A binder for this site on the DUF3006 domain-containing protein from Caryophanon has two kinds of surface to satisfy. One is a helix with exposed leucines and alanine bordered by charged side chains, and the other is a neighbouring patch of strands and loops rich in acidic residues. Binding effects here are model predictions, as are the structures, so experiments might show something different.

Target sequence: MPLTEYTLDRYEHDYAIFLKRPEECEQLLVHRSEMLGTAQAGDICTVIPQNGKFIVQVLSNKTKQVQHQAEDLLAKLRNKKKRT

Starting minibinder, 93 residues: SLSARELLQGILKALLAMSDDEFREEMRENHQTIFDIMGIYLHKEGDPELGSKYRKRREIYQAAPESKKALRTLKRLMKMVYDEIEELVKAAQ

In silico complex, binder last:
Amino acid sequence: MPLTEYTLDRYEHDYAIFLKRPEECEQLLVHRSEMLGTAQAGDICTVIPQNGKFIVQVLSNKTKQVQHQAEDLLAKLRNKKKRT
Amino acid sequence: SLSARELLQGILKALLAMSDDEFREEMRENHQTIFDIMGIYLHKEGDPELGSKYRKRREIYQAAPESKKALRTLKRLMKMVYDEIEELVKAAQ
């Protein structure tokens, strides 16, 4: 099974609020005391429940991939604009 | 390389200049990339109220991606985000 990816949306009080990617319609709330690993708002992460804790791993290569895809899209959009 | 804000600013500028039909076609082809970069910006830098509105509009779009109403509502949200970015850039000058 492929690992489910989440975006860390924010911290509220003692909870990290993760949104299931890519739709970000489903929330996963993780109490900070049960969280192993660190993340900042906007990080794309895996969140794996294990032994009463949640192992959080930031996927920095995924964020770079998204940025590269956005760069390509911007270039395409600017090229379309020039042709019209 | 460009920041998420700079990338989003350029992408939104282009999308908002499109006709409704062109916008619909662009969203059909590229919605995932557009949503990903919007999310990165809004989660890190954006107004939390806009983030909440964005997630609701995205959900509505994903449920009915060919709906003219859903697309117009999403485009309106994109305008609000673009205006926020423009105000931030202006204030920094």

The binder's first two helices lie against the target helix, while its second and third reach the strands and loops. Each mutant is built on and compared with the best sequence so far, which I call the working design.

D36E/K44E/R55H is predicted to be damaging. On the binder's third helix, Arg55 forms a salt bridge with target Asp9, whereas His55 only grazes target Leu19. Glu36 keeps the original bridge to target Arg21, and Glu44 gives up only marginal contacts. The lost Asp9 pairing is a plausible cause, though the mutations are not tested separately.

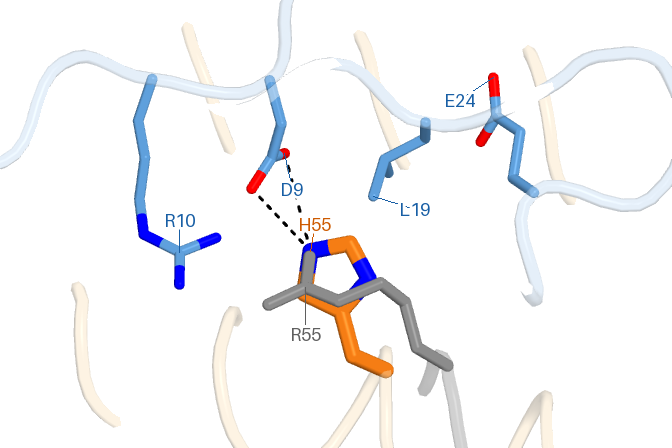
R55H beside target Asp9, Arg10, Leu19 and Glu24, with the old side chain gray, the new one orange and target residues blue. The close-ups each come from a single predicted structure, whose polar contacts are dashed; some don't hold up in repeat predictions, and the text doesn't count them.

With Q9R, the modelled interaction is essentially unchanged. Neither glutamine nor arginine at this position in the binder's first helix makes lasting contact with the target, so the added charge has no evident partner.

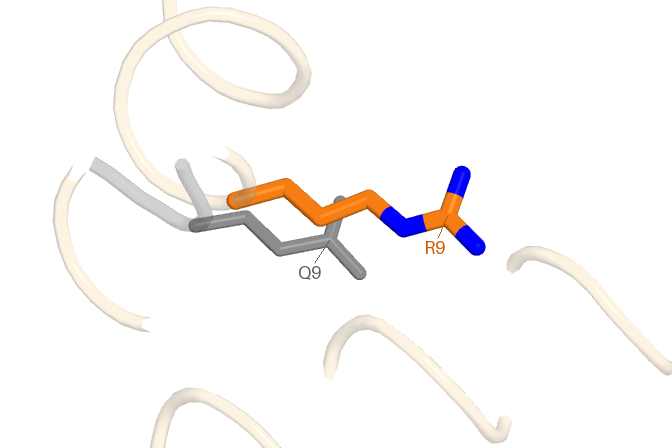
Q9R, with no target residue near enough to draw.

H43N is predicted to be tolerated. His43, in the binder's second helix, rests against target Asp9. Asparagine hydrogen-bonds to that residue's side chain and backbone and touches target Ala41. The new bonds bring no net gain, perhaps because they replace bonds to water.

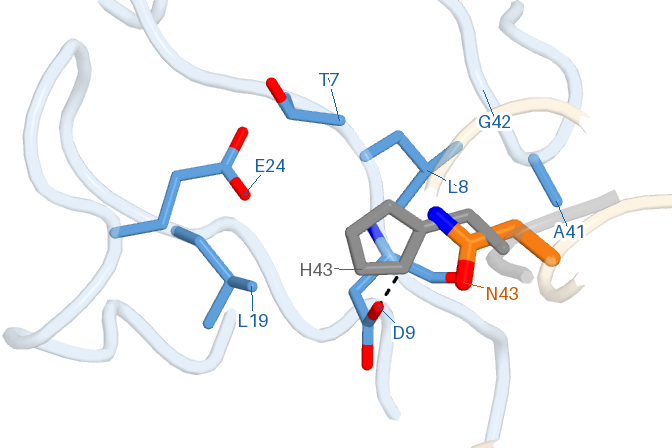
H43N near target Asp9, Ala41 and Gly42.

L7F/D36E/E59L is expected to bind about as well as the working design. Binder Phe7 covers target Gln67, Ala70 and Glu71 just as leucine does, and Glu36 again pairs with target Arg21. Leu59 settles against target Cys25, while binder Gln32 loses touch with target Pro22. The main contacts survive, which may explain the even result.

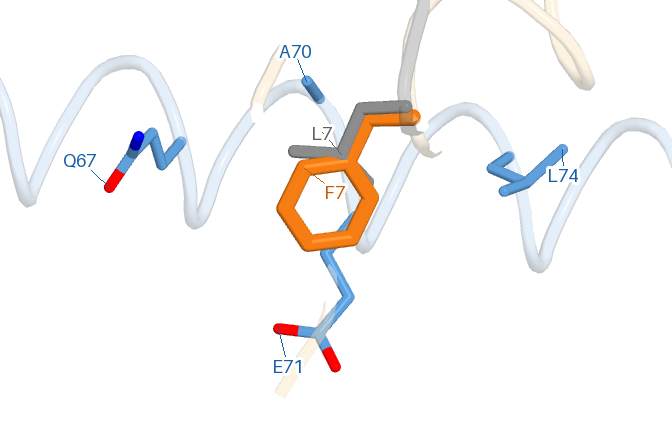
L7F with target Gln67, Ala70, Glu71 and Leu74.

A14E/T73S is predicted to be advantageous and becomes the working design. Ala14, in the binder's first helix, touches only target Leu77. Glutamate keeps that contact, extends along target Arg78 and Lys81, and forms a salt bridge with the lysine. Binder position 73 is away from the interface with either residue, so the likelier contributor is Glu14, an acid placed beside a basic stretch of helix.

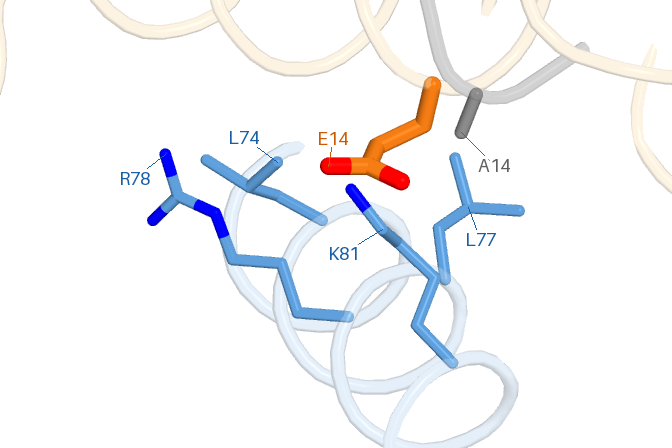
A14E among target Leu74, Leu77, Arg78 and Lys81.

For L7R/R55F, the modelled interaction gets weaker. Binder Arg7 gains a salt bridge to target Glu71 but no longer covers Ala70. Phe55 has no lasting contact with the target, and a phenyl ring cannot replace arginine's pairing with target Asp9. Either change could be responsible, although this is again a loss that involves removing Arg55.

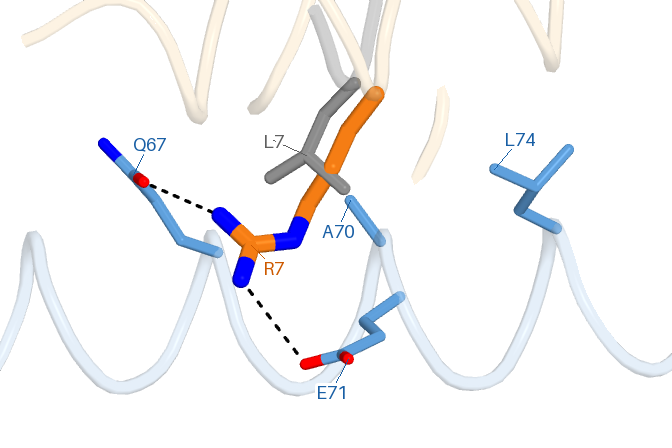
L7R with target Gln67, Ala70, Glu71 and Leu74.

L8A/I40L/G51L is expected to be a much stronger binder, and all three mutations are carried forward. In the binder's second helix, Ile40 touches target Val66, and leucine reaches Thr63 as well. The backbone of binder Leu2 also gains a hydrogen bond to target Glu71, and Arg55 now lies against target Arg10.

Binder positions 8 and 51 make no steady target contact before or after. Leucine may simply fit better at 40, but replacing a helical glycine could also steady the binder's fold, and the credit cannot be divided.

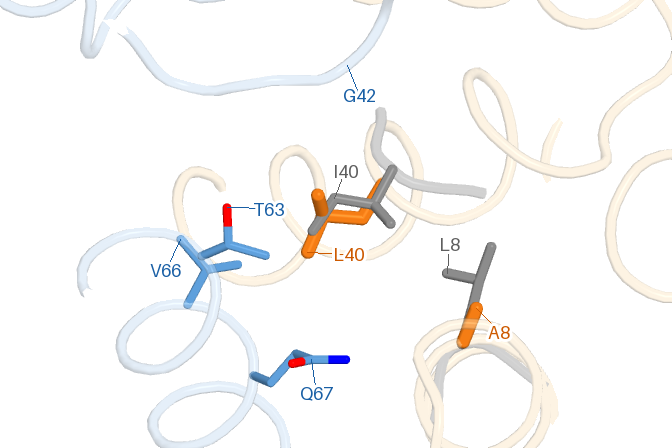
I40L and L8A, with target Gly42, Thr63, Val66 and Gln67.

K56E/M80E leaves predicted binding about where it was. These positions, in the binder's third and fourth helices, stay clear of the target, and making them acidic has no apparent effect.

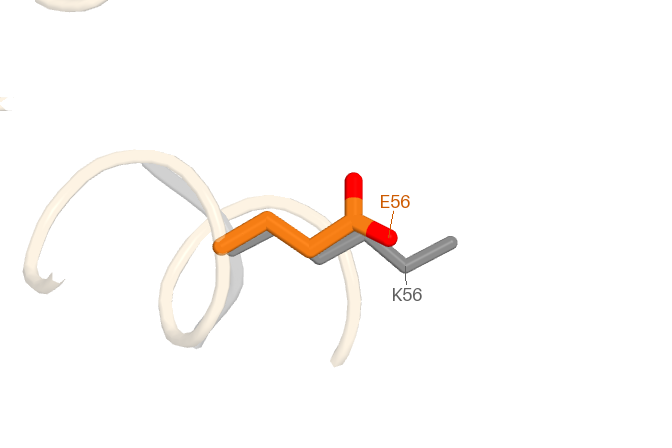
K56E, with no target residue within drawing range.

E14D/E26D/R55M is expected to be a weaker binder. Both shortened acids keep their salt bridges, Asp14 to target Lys81 and Asp26 to target Lys80, but Asp26 no longer lies against target Leu77. Met55 trades the bridge to target Asp9 for contact with Leu19, and binder Gln32 lets go of target Pro22. Reduced cover of Leu77 and the missing charge pair could both contribute.

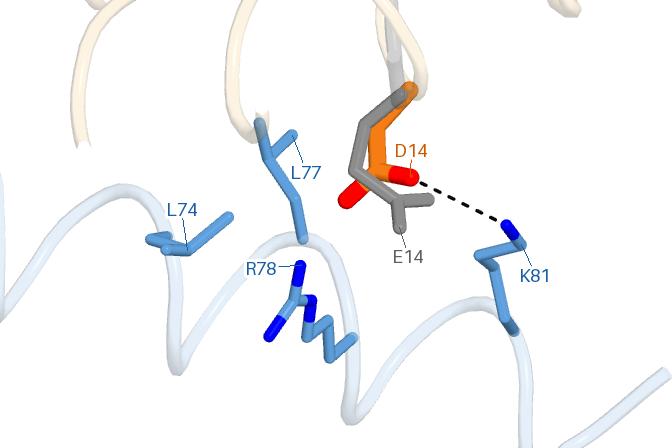
E14D beside target Leu74, Leu77, Arg78 and Lys81.

The modelled interaction also weakens with E26I/Q32K/I34M, all in the binder's second helix. Ile26 still touches target Leu77 but cannot pair with Lys80. Lys32 stays against target Pro22 without glutamine's hydrogen bond to its backbone, and Met34 loses isoleucine's contact with target Leu73. Each mutation gives something up, so no single culprit stands out.

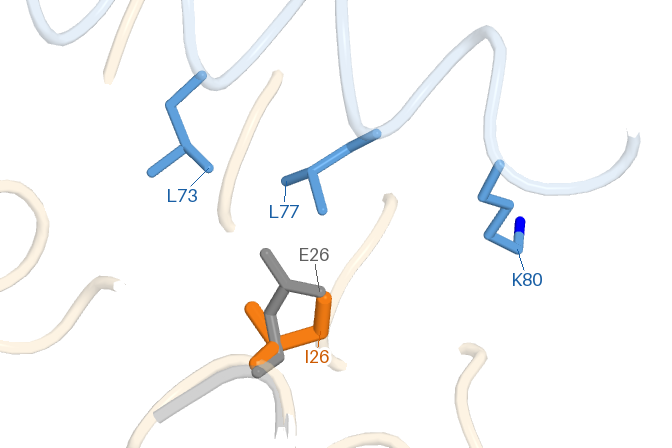
E26I with target Leu73, Leu77 and Lys80.

L40W is predicted to be severely damaging. Binder Leu40 sits against target Thr63 and Val66, while tryptophan touches Thr63 and Gln67 and leaves the valine. As the only mutation, it accounts for the loss. My inference is that the bulky, rigid indole fits poorly in a space that accepts leucine or isoleucine.

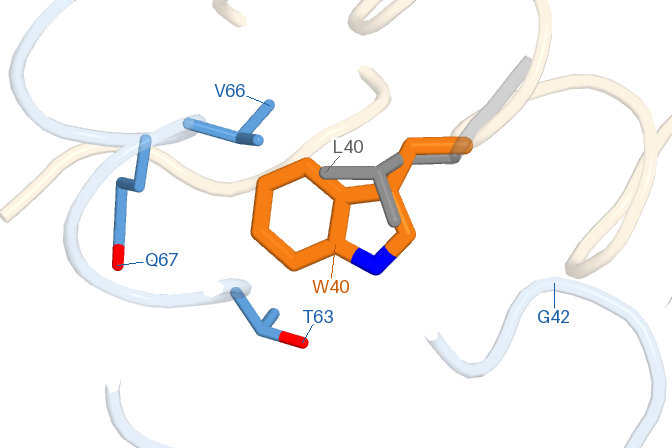
L40W near target Gly42, Thr63, Val66 and Gln67.

L7Y/D36Q/Q62D is expected to be a far weaker binder. Tyr7 keeps the same target neighbours as leucine. Neutral Gln36 stays on target Val66 but loses the salt bridge to Arg21. In the binder's third helix, Asp62 loses glutamine's hydrogen bond to the backbone of target Glu23 and brings a negative charge near that acidic loop. Since phenylalanine was accepted at binder position 7, I suspect the other two mutations more, without ruling out the tyrosine.

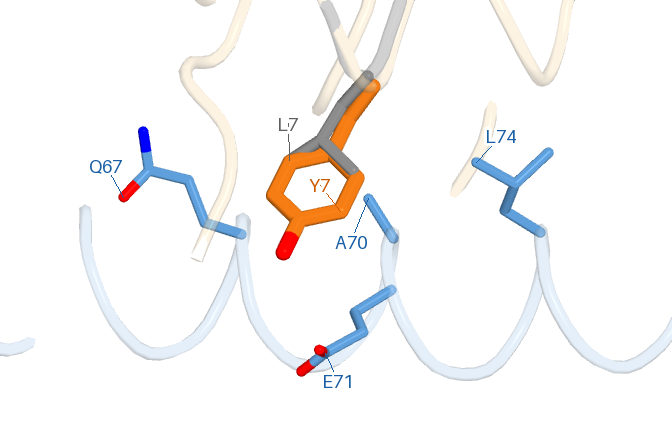
L7Y with target Gln67, Ala70, Glu71 and Leu74.

E59K/E66D is predicted to be tolerated. Binder Lys59 just brushes target Cys25, where glutamate has no steady contact, and binder position 66 sits in a loop off the interface. The charge reversal creates no salt bridge.

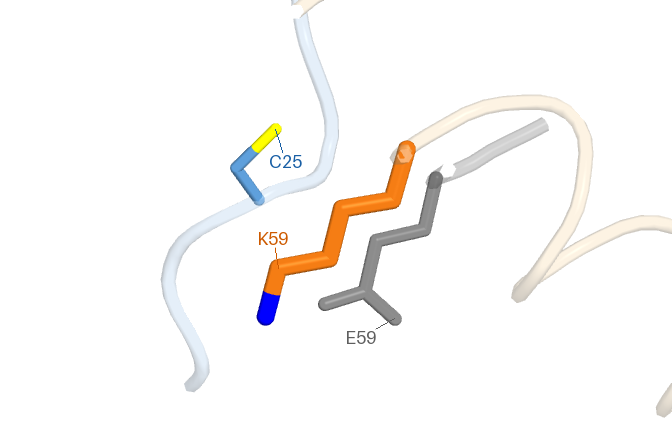
E59K next to target Cys25.

With H43R the modelled interaction gets stronger, and this mutation joins the working design. By this stage binder His43 hydrogen-bonds to target Asp9 and touches Ala41 and Gly42. Arginine keeps those neighbours, reaches target Thr7, and forms salt bridges with both Asp9 and Glu24. Nearby, binder Leu40 shifts from target Val66 toward Gly42 and Gln67. Asparagine at 43 made no difference earlier, which suggests that this acidic patch rewards reach and positive charge more than neutral hydrogen bonds.

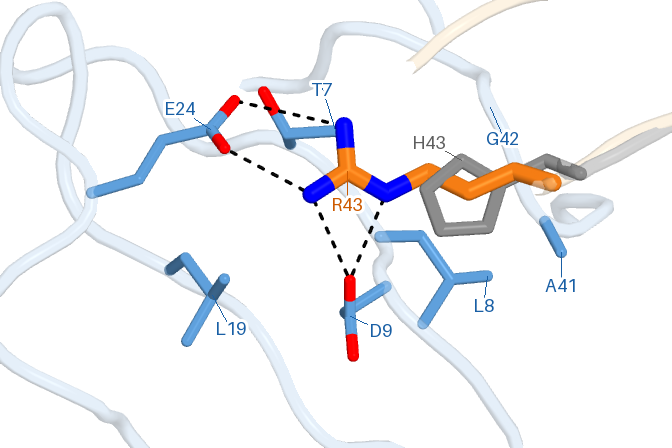
H43R among target Thr7, Asp9, Glu24, Ala41 and Gly42.

K44R/R55H/R58K produces no clear change in predicted binding. Binder Arg44 gains a salt bridge to target Asp43. Lys58 keeps the bridge to target Glu24 but loses arginine's hydrogen bond to its backbone. This time His55 hydrogen-bonds to target Asp9, which binder Arg43 now also engages. That support, or the new bridge from Arg44, may be why this mutant can do without Arg55.

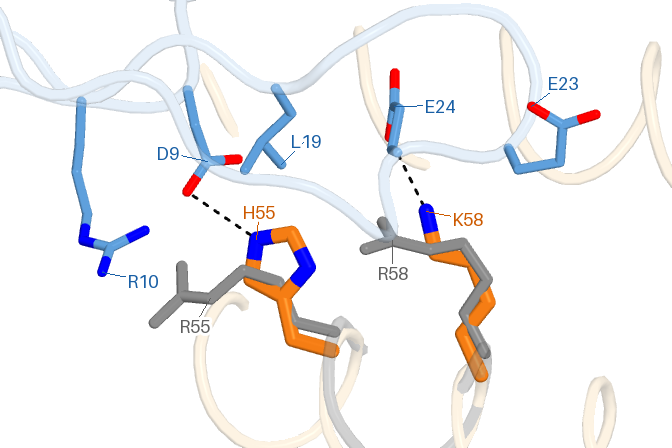
R55H and R58K with target Asp9, Arg10, Glu23 and Glu24.

N30E is expected to be neither a stronger nor a weaker binder. In the binder's second helix, glutamate keeps asparagine's contact with target Leu73 and adds a salt bridge to Lys76, while binder Leu2 loses its backbone bond to target Glu71. The changes may cancel, or the new pair may be worth little in water.

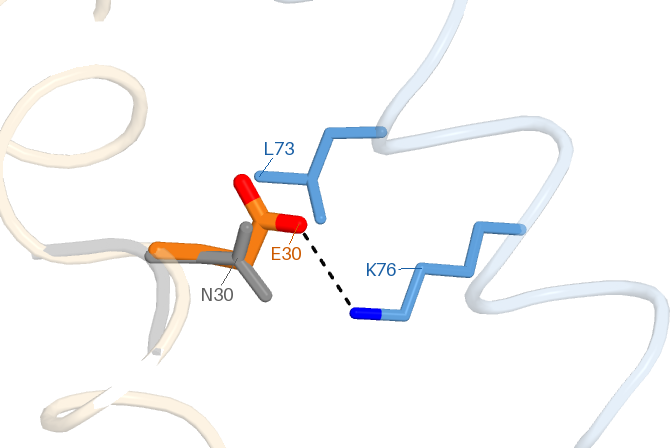
N30E beside target Leu73 and Lys76.

I11L/L51I/R58K is predicted to be tolerated. Ile11, in the binder's first helix, spans target Ala70, Leu73, Leu74 and Leu77. Leucine misses Leu77, but binder Met18 picks up that contact and may compensate. Ile51 gives up only a faint touch on target Asp9, and Lys58 again preserves the bridge to target Glu24.

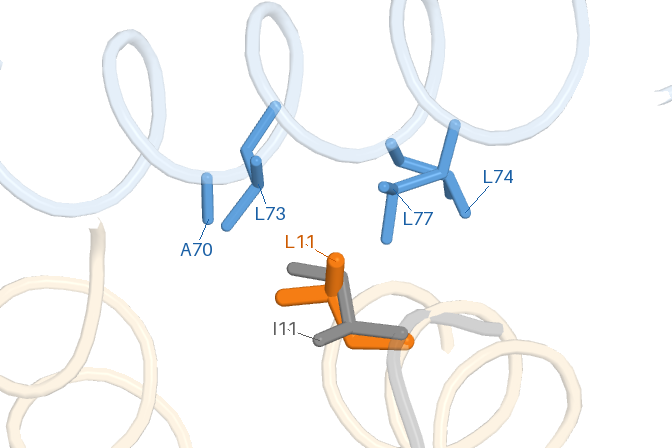
I11L against target Ala70, Leu73, Leu74 and Leu77.

For L7N/I11V/I37L, the modelled interaction holds roughly steady. Binder Asn7 retains only target Ala70, Val11 retains only target Leu74, and Leu37 touches target Ala70 as isoleucine does. Binder Leu2 now rests on target Glu71, but the contacts do not really explain why so much lost packing costs so little.

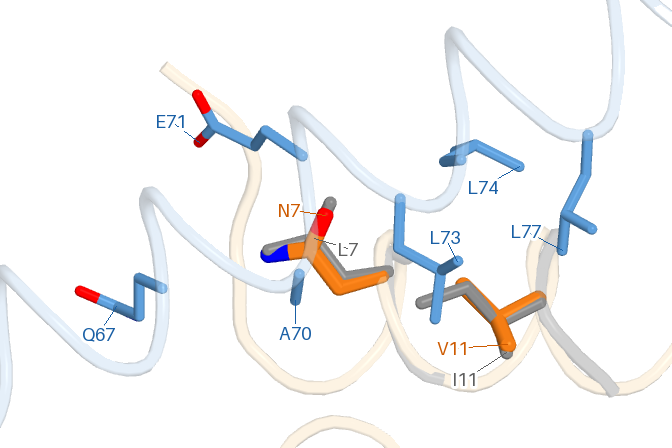
I11V and L7N with target Gln67, Ala70, Glu71, Leu73, Leu74 and Leu77.

I37A is also predicted to be tolerated. In the binder's second helix, alanine hardly reaches target Ala70, which isoleucine covers. Binder Ile11 also loses target Leu73, and Leu40 loses target Thr63. A large side chain at 37 therefore appears dispensable in this background.

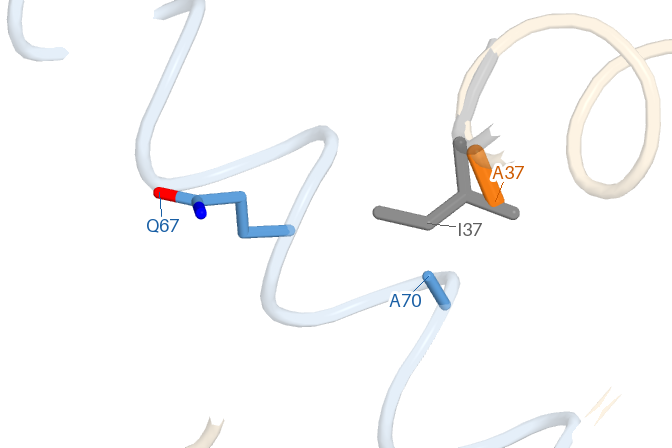
I37A near target Gln67 and Ala70.

The best design overall carries L8A/A14E/I40L/H43R/G51L/T73S. It is expected to be a much stronger binder than the starting sequence, and its interface is modelled with confidence.

Final sequence: SLSARELAQGILKELLAMSDDEFREEMRENHQTIFDIMGLYLRKEGDPELLSKYRKRREIYQAAPESKKALRSLKRLMKMVYDEIEELVKAAQ

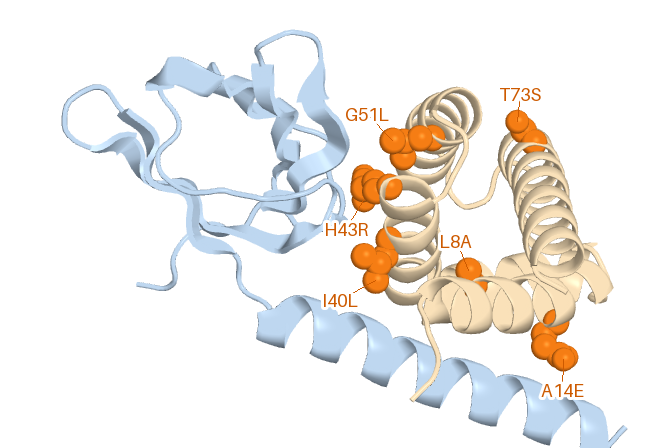
The final complex, with the target pale blue, the binder pale orange and side chains that differ from the start as orange spheres.

Along the target helix, the predictions favor a nonpolar centre with acidic edges. Binder Leu7, Ile11, Thr33, Ile34 and Ile37 cover the strip from target Ala70 to Leu77, with room for smaller residues at 7, 11 and 37. Binder position 40 is more demanding: the best design has leucine there, and tryptophan is the clearest thing to avoid. Binder Glu14 and Glu26 suit the edge, lying against target Leu77 while pairing with Lys81 and Lys80 respectively. Adding an acid at binder position 30 brings no predicted gain.

On the strands and loops, the predictions favor positive side chains facing target Asp9 and Glu24, with the best evidence for binder Arg43. Arginine or lysine serves at binder position 58, and Arg55 is worth keeping, since its replacement is tolerated only in a mutant where Asp9 stays well partnered. The predictions also lean toward an acid at binder position 36 for target Arg21, and glutamines at 32 and 62 to hydrogen-bond the backbone of target Pro22 and Glu23. Avoid stripping out these polar partners or pointing an acid at that loop, bearing in mind that this evidence comes from combined mutations.